# Minibinder design against a Campylobacterales VWA-like domain-containing protein

The target is a VWA-like domain-containing protein from Campylobacterales, possibly a single domain of it.

Target sequence: MNLDNARKLVDIETNQKLTQGKTKLMLENPYFGTLATSLELRPNTHISSIHNRGDVMEYNDEYLEVLSVNEVSTLLANAAMHQALFHSERGRGKVSSVWQLASDYAINDLLVQNGFMLPPMANYSDRFEMLYAEQIYTILVGELDLKENEEENQEERESEQISEEELPEALLAQEEYEMLLEQLLSKMEKQGEFPRGIERFVTSKQSAQIAWRDQLYRYVNAHAKSDYKMFPPSKKHLYRGMALPSITGEELKIIVAIDTSASIDDQLLELFLAELYEIMQVFPHYIIELIECDAKIQNIQRLTPLEPLESTVKGGGGTDFCPVFEYIEGLHEDFKFVIYFTDGMGMFPSFEPLIDVLWVMPTGEIAVPFGEVIKISI

Starting binder: SIFIHKQFLALLRLMKDTIYDSIDYIEEIEKDGDPEKIEKAYEDLEIFIQIREKIKELYREYLQ

Co-folded model of the target and the binder:
Amino acid sequence: MNLDNARKLVDIETNQKLTQGKTKLMLENPYFGTLATSLELRPNTHISSIHNRGDVMEYNDEYLEVLSVNEVSTLLANAAMHQALFHSERGRGKVSSVWQLASDYAINDLLVQNGFMLPPMANYSDRFEMLYAEQIYTILVGELDLKENEEENQEERESEQISEEELPEALLAQEEYEMLLEQLLSKMEKQGEFPRGIERFVTSKQSAQIAWRDQLYRYVNAHAKSDYKMFPPSKKHLYRGMALPSITGEELKIIVAIDTSASIDDQLLELFLAELYEIMQVFPHYIIELIECDAKIQNIQRLTPLEPLESTVKGGGGTDFCPVFEYIEGLHEDFKFVIYFTDGMGMFPSFEPLIDVLWVMPTGEIAVPFGEVIKISI
Amino acid sequence: SIFIHKQFLALLRLMKDTIYDSIDYIEEIEKDGDPEKIEKAYEDLEIFIQIREKIKELYREYLQ
Repeated sequence: MNLDNARKLVDIETNQKLTQGKTKLMLENPYFGTLATSLELRPNTHISSIHNRGDVMEYNDEYLEVLSVNEVSTLLANAAMHQALFHSERGRGKVSSVWQLASDYAINDLLVQNGFMLPPMANYSDRFEMLYAEQIYTILVGELDLKENEEENQEERESEQISEEELPEALLAQEEYEMLLEQLLSKMEKQGEFPRGIERFVTSKQSAQIAWRDQLYRYVNAHAKSDYKMFPPSKKHLYRGMALPSITGEELKIIVAIDTSASIDDQLLELFLAELYEIMQVFPHYIIELIECDAKIQNIQRLTPLEPLESTVKGGGGTDFCPVFEYIEGLHEDFKFVIYFTDGMGMFPSFEPLIDVLWVMPTGEIAVPFGEVIKISI
Repeated sequence: SIFIHKQFLALLRLMKDTIYDSIDYIEEIEKDGDPEKIEKAYEDLEIFIQIREKIKELYREYLQ
């Protein structure tokens, strides 16, 4: 019996597990291990397990001491992902307990897909497979019938309006952060260590379809007026959430117009619908006014996370963009901008509309009289 | 339940403190050189360590 050994059994057991957990994470899952290096690890005897707060993972020593090194690695990866995805900031104005649960479900689904062993009592359900936090939050809120809780959140939303005055430098810091994350992803991809399923949360050097999603994110951020926050450049430049559509928690309220004229064949129409579907998967809070138009409006649908896309109506007439913009002029709601899926071969309005327009086309060779053009990759 | 979970954590922390107190006691009485007191204190320390390890096992079973 050795007093030094007895003292070590008590003094350093948790720190050894945290070090071993980080080391294992770095060796076996370098993406998550790299993100975990930015965490500050603090013991807290007043909590019963783990509490993630920004870049801080608070933990109960006695809880960690009964976990395996594999389970500690999973907790480190979980905390790193909460930070990288800006879940604290995205949870502003939401019911805190439901948001914490939803964000854990999203991360733990990703971790299970990458072979992590969840600790006991981890928040996990396969019914939320491939979903992100805002989608899960909306589902959970809808299931709970939270009239009284909605009144509490109304007070929180009112107090957050003051933070809008902090927006001026946010866009520059966001661009720098996105560039650093792209460099990290590029390095991980070259090493063959890119995590499975991460693309639901992260964009990389992919097809033009991924590139136009980055342009859409920049559009949303440029038009945001809410409690959006940018992390300034710092020693912790590994934030991934800035490149993800859900990082701000902003409600995306837009018009999507789809050209259903005869010049749009079935393959191109399927591509437009696939891109619309990707927008719906990428943005957790949205109201989309979907307009299907050839020479006239054929269908109008309102899409939300709880009311998914129904089957579309195929047109076959000529192409006229004017009916969509005339419809928009008659609306009493403020939509942020219009996304118009088309081949660009049609009649344009004779005047520039007051709403910003993003044209999405299979070719970038057609000039438009107003708005911006994005080439969609086939 | 959350209540039982917290009780396990509190008990494990109490046993950690008991082990520290036992170690400090042994370090103090070794100056005396009384072999019977020293042997008894080492036996008690071993028991406290075994109790803490058993509580960790029970807590792990409860968590699962």

All structures and binding outcomes here are computed rather than measured, so experiments could show otherwise.

## Trial 1: R13A+E30R

Should the binder carry R13A+E30R, its affinity is predicted to fall. On helix 1, binder R13 lies against target T45 and forms a salt bridge with target E62, which alanine only grazes. Binder position 30 just brushes target L3 as either glutamate or arginine. The lost bridge is the likelier cause, even though binder R52 picks up a bridge to E62, but the two substitutions are not tested separately. The starting design remains the incumbent.

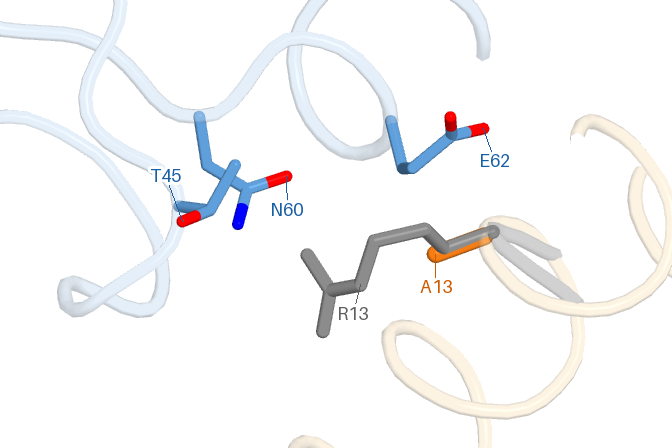
R13A near target T45, N60 and E62, with the old side chain gray, the new one orange and target residues blue. The close-ups each come from a single predicted structure, whose polar contacts are dashed; some don't hold up in repeat predictions, and the text doesn't count them.

## Trial 2: L9Q+Y20R

The takeaway for L9Q+Y20R is that predicted binding improves. Binder L9, on helix 1, rests against target S48, N60, E62 and Y63, a largely polar setting for leucine. Glutamine keeps contact with N60 and E62 and adds hydrogen bonds to N60 and the S48 backbone. Further along the helix, binder Y20 touches target V10 and hydrogen-bonds to target D11; arginine instead bonds to the V10 backbone and forms a salt bridge with D11.

Both substitutions plausibly suit their polar partners better, and neither can take sole credit. Both are carried forward in the new incumbent.

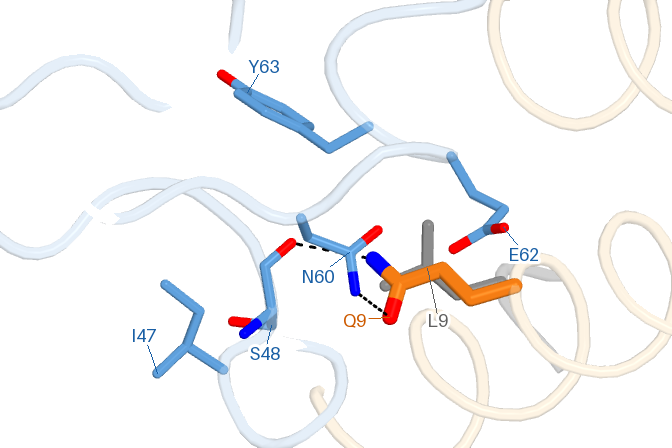
L9Q among target S48, N60, E62 and Y63.

## Trial 3: R13H+R52E

The computed verdict on R13H+R52E is a severely impaired binder. In the incumbent, binder R13 pairs with target E62, while binder R52, on helix 2, bridges to target E13 and E65. The variant cannot be placed reliably on the target, so its contacts are unknown. Histidine is shorter than arginine and mostly neutral, and a glutamate at position 52 would face two acids, which suggests lost attraction compounded by repulsion. The incumbent stays.

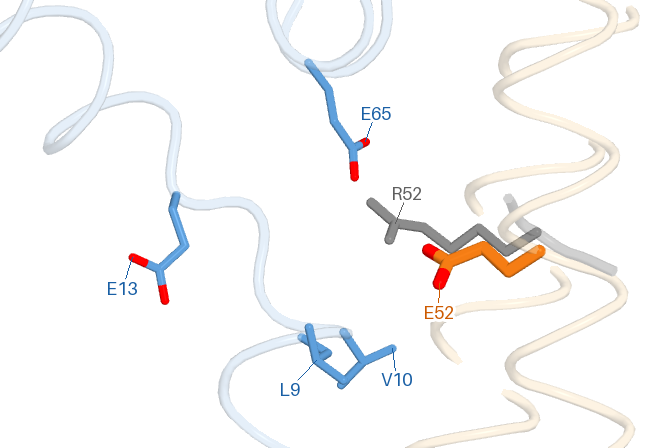
R52E with target L9, V10, E13 and E65.

## Trial 4: E53L

Modelled engagement of the target by the E53L variant persists essentially unchanged. Neither glutamate nor leucine at this helix 2 position makes a consistent target contact, which probably explains why exchanging a charge for a hydrophobic group matters so little. The substitution is not kept.

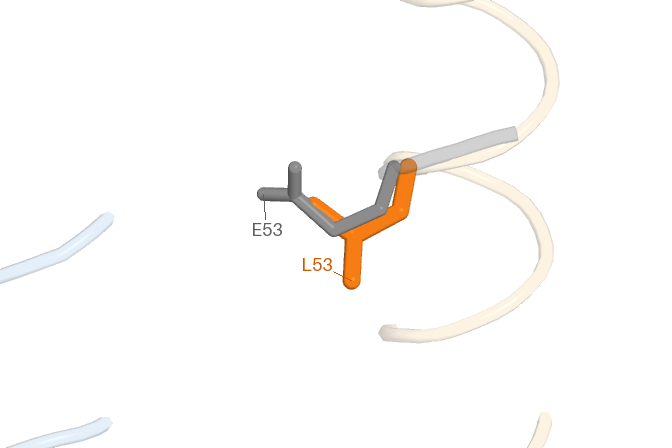
E53L on the binder, with no target residue close enough to draw.

## Trial 5: K16A+I49T

Relative to the incumbent, K16A+I49T is predicted to bind far worse. Binder K16, on helix 1, lies against target V10 and forms salt bridges with target E62 and E65. Binder I49, on helix 2, touches target L9. No dependable binding pose emerges for the variant. Alanine cannot make either bridge, and threonine offers less hydrophobic surface, so either substitution could contribute. Neither is retained.

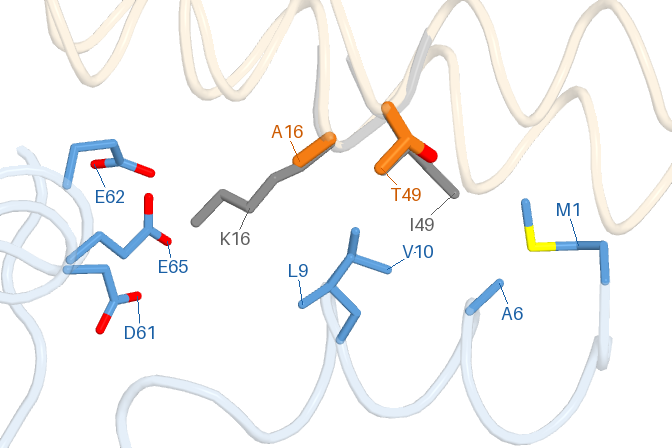
K16A+I49T laid onto the incumbent's pose, near target L9, V10, E62 and E65.

## Trial 6: L45K+Y59Q

With L45K+Y59Q, the binder ranks far below the incumbent in predicted binding. Both positions are on helix 2: binder L45 skims target M1, L3 and A6, and binder Y59 rests on target V66. The variant's placement is uncertain. Lysine may bring an unwelcome charge to a nonpolar patch, and glutamine may cover V66 less well than an aromatic ring. The incumbent stands.

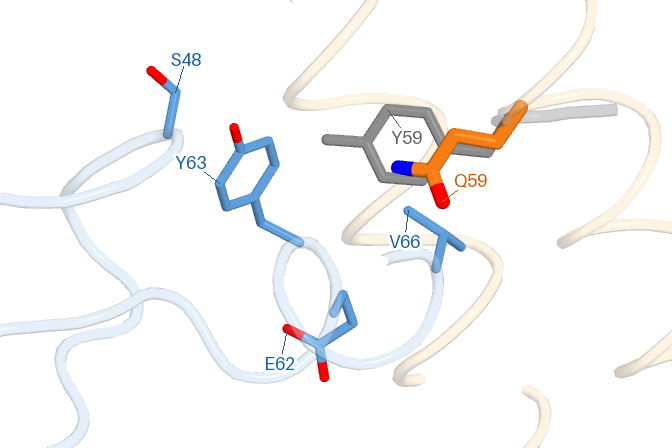
Y59Q laid onto the incumbent's pose, beside target Y63 and V66.

## Trial 7: I23K+K56N

If the binder takes I23K+K56N, its affinity is expected to drop sharply. Binder I23, on helix 1, nestles against target L3, A6 and R7. Binder K56, on helix 2, bridges to target E13 and lies along target E65 and V66. With no trustworthy pose for the variant, the explanation is inferred: lysine at 23 would put a positive charge beside R7 and two nonpolar residues, while asparagine at 56 would give up both charge and reach. Both substitutions are dropped.

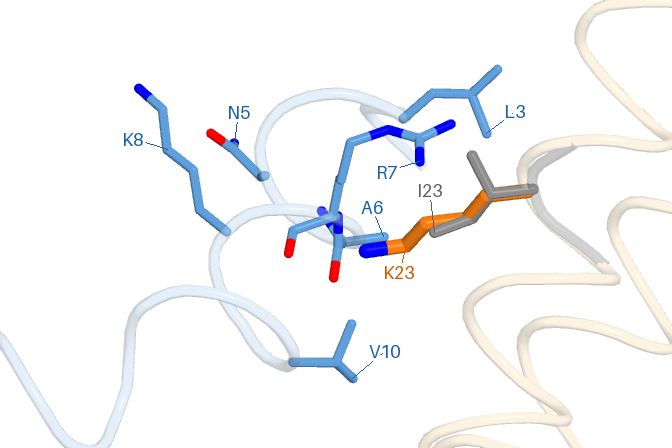
I23K laid onto the incumbent's pose, near target L3, A6 and R7.

## Trial 8: R52Y+Y62W

For R52Y+Y62W, the upshot is better predicted binding. Binder R52 gives up its bridges to target E13 and E65, and the tyrosine hydrogen-bonds to E65 while packing against target L9. Near the end of helix 2, binder Y62 has no consistent target contact, whereas tryptophan reaches target M121. Binder H5 also shifts from M121 to target S48 and Y63, and binder K56 loses contact with E65.

Added nonpolar contact may outweigh the lost bridges, though each substitution's share is unknown. Position 52 evidently need not be positive, so any harm from R52E more plausibly comes from the introduced acid. This variant becomes the incumbent.

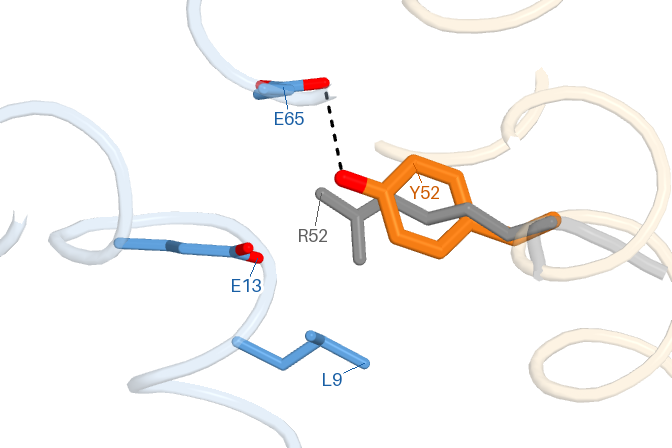
R52Y with target L9, E13 and E65, the old binder laid onto the new pose.

## Trial 9: R60E

The verdict on R60E is a predicted loss of affinity. On helix 2, binder R60 forms a salt bridge with target E71, hydrogen-bonds to the backbone of target V66, and touches both V66 and target P120. Glutamate keeps only a glancing contact with V66. This lone substitution isolates the position, where arginine probably helps through its charge, length and hydrogen-bond donors. R60 stays.

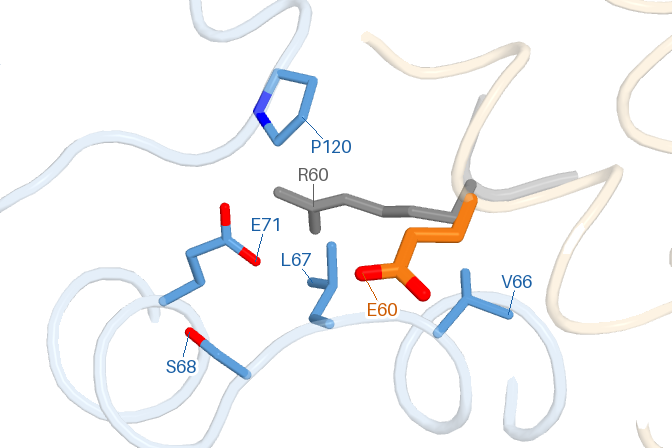
R60E near target V66, E71 and P120.

## Trial 10: K16L+E46D

Computed engagement by the K16L+E46D variant wanes greatly. Leucine at binder position 16 still touches target V10 but loses the bridges to target E62 and E65. On helix 2, shortening binder E46 to aspartate loosens its contact with target M1. Despite some new packing elsewhere, binder R20 loses its bridge to target D11, and binder Y52 its hydrogen bond to E65. Hydrophobic contact alone seems insufficient at 16, although E46D may share the blame. The incumbent is unchanged.

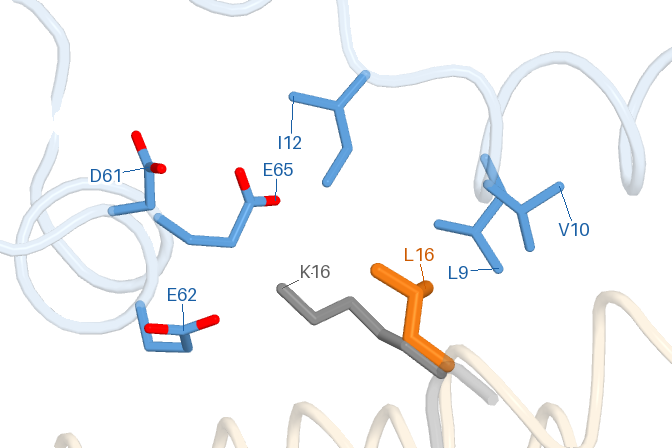
K16L with target V10, E62 and E65.

## Trial 11: I49V+R60P

Compared with the incumbent, I49V+R60P is expected to bind much more weakly. Binder I49 touches target M1 in the incumbent, and valine would shorten its reach. Proline would remove binder R60's bonds to target V66 and E71 and, lacking a backbone NH, could distort helix 2. That makes R60P the stronger suspect, but there is no reliable pose to check. Neither substitution is kept.

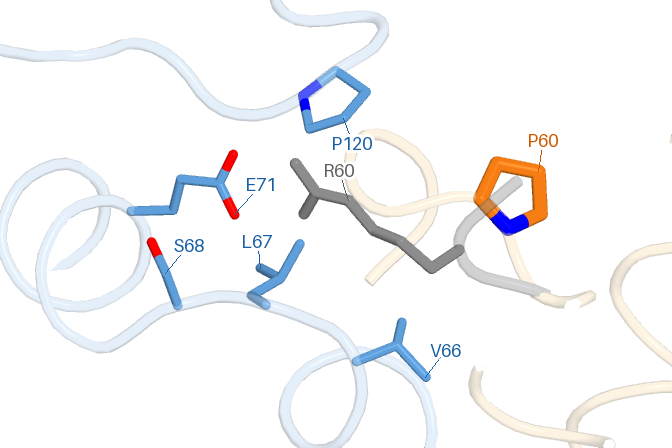
R60P laid onto the incumbent's pose, near target V66, E71 and P120.

## Trial 12: Q9N+K16H

Q9N+K16H places the binder far beneath the incumbent in modelled affinity. Asparagine at binder position 9 keeps the hydrogen bond to target N60 but loses the one to the target S48 backbone, along with glutamine's packing. Histidine at 16 touches target V10 and I12 and hydrogen-bonds to the V10 backbone and target E65, yet makes neither of lysine's salt bridges. Shorter reach and lost charge are both plausible causes. The incumbent holds.

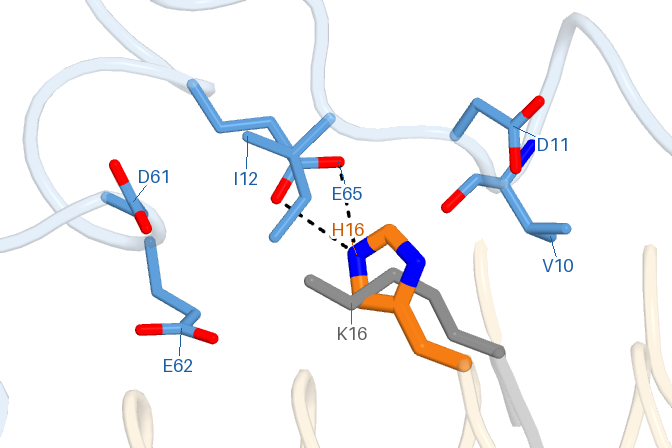
K16H among target V10, I12, E62 and E65.

## Trial 13: E27D+L63P

Should the binder carry E27D+L63P, its predicted affinity falls steeply. On helix 1, aspartate preserves binder E27's bridge to target R7, though neighbouring binder D24 loses its own. At the end of helix 2, binder L63 lies against target Y63, P120 and M121; proline holds none of these contacts, and binder W62 also leaves M121. The damage probably centres on this helix end, though the pair is not separated. Both substitutions are discarded.

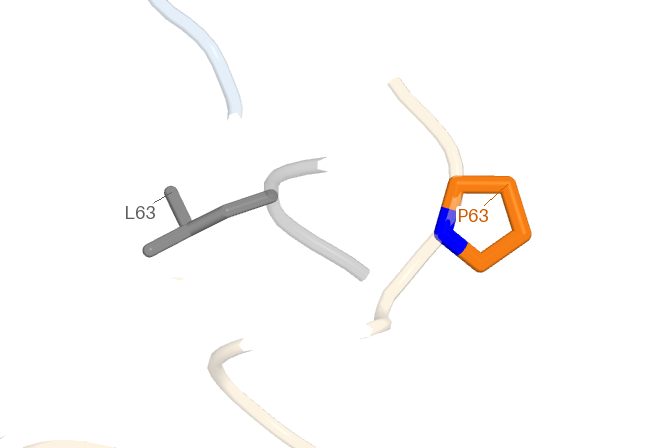
L63P with the old binder laid onto the new pose and no target residue close enough to draw.

## Trial 14: H5M

Predicted engagement of the target intensifies with H5M. Near the start of helix 1, methionine touches target S48 and Y63, just as histidine does. Elsewhere, binder K56 regains contact with target E65, and binder W62 loses target M121. These contacts do not clearly explain the gain; a flexible nonpolar side chain may simply fit better against Y63. H5M is carried forward.

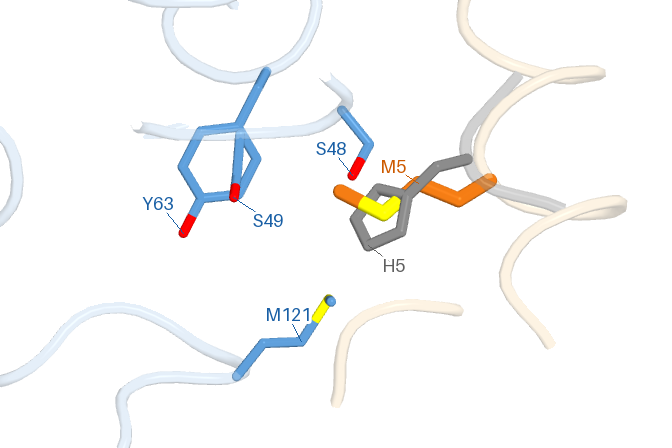
H5M near target S48, S49, Y63 and M121.

## The H5M+L9Q+Y20R+R52Y+Y62W design

The best design overall carries H5M+L9Q+Y20R+R52Y+Y62W. It is predicted to bind far better than the start, and its interface is modelled with confidence.

Final binder: SIFIMKQFQALLRLMKDTIRDSIDYIEEIEKDGDPEKIEKAYEDLEIFIQIYEKIKELYREWLQ

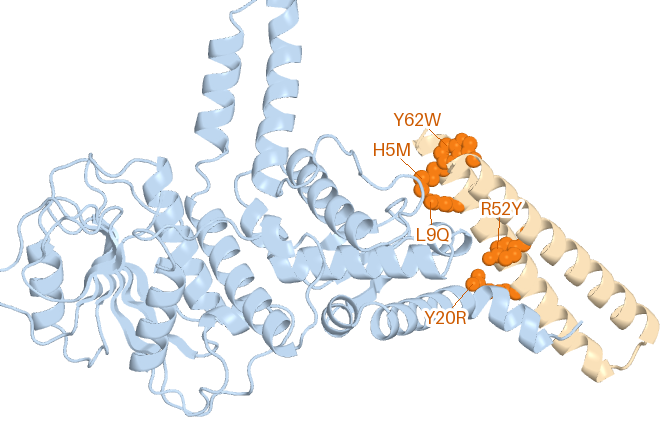
The final complex, with the target pale blue, the binder pale orange and side chains that differ from the start as orange spheres.

The predictions favor long, positive binder side chains facing the target's acids: R13 at E62, K16 at E62 and E65, R20 at D11, K56 at E13, and R60 at E71. Of these, only R60 is tested alone, though every variant replacing K16 fares far worse. Glutamine suits binder position 9, reaching both target N60 and the S48 backbone, and tyrosine at 52 combines packing with a hydrogen bond.

They also favor nonpolar contact at both ends of the interface. Binder I23, I26, Y42 and I49 cover the patch around target M1, L3 and A6, while binder M5, Y59 and L63 cover target Y63, V66, P120 and M121. Binder position 53 appears tolerant, and W62's contribution is uncertain because its contact does not persist.

The predictions argue against an acid at binder position 60. On the weaker evidence of paired substitutions, they also disfavor an acid at 52, loss of charge at 13, 16 or 56, lysine at 23 or 45, smaller polar residues at 9 or 59, and proline in helix 2.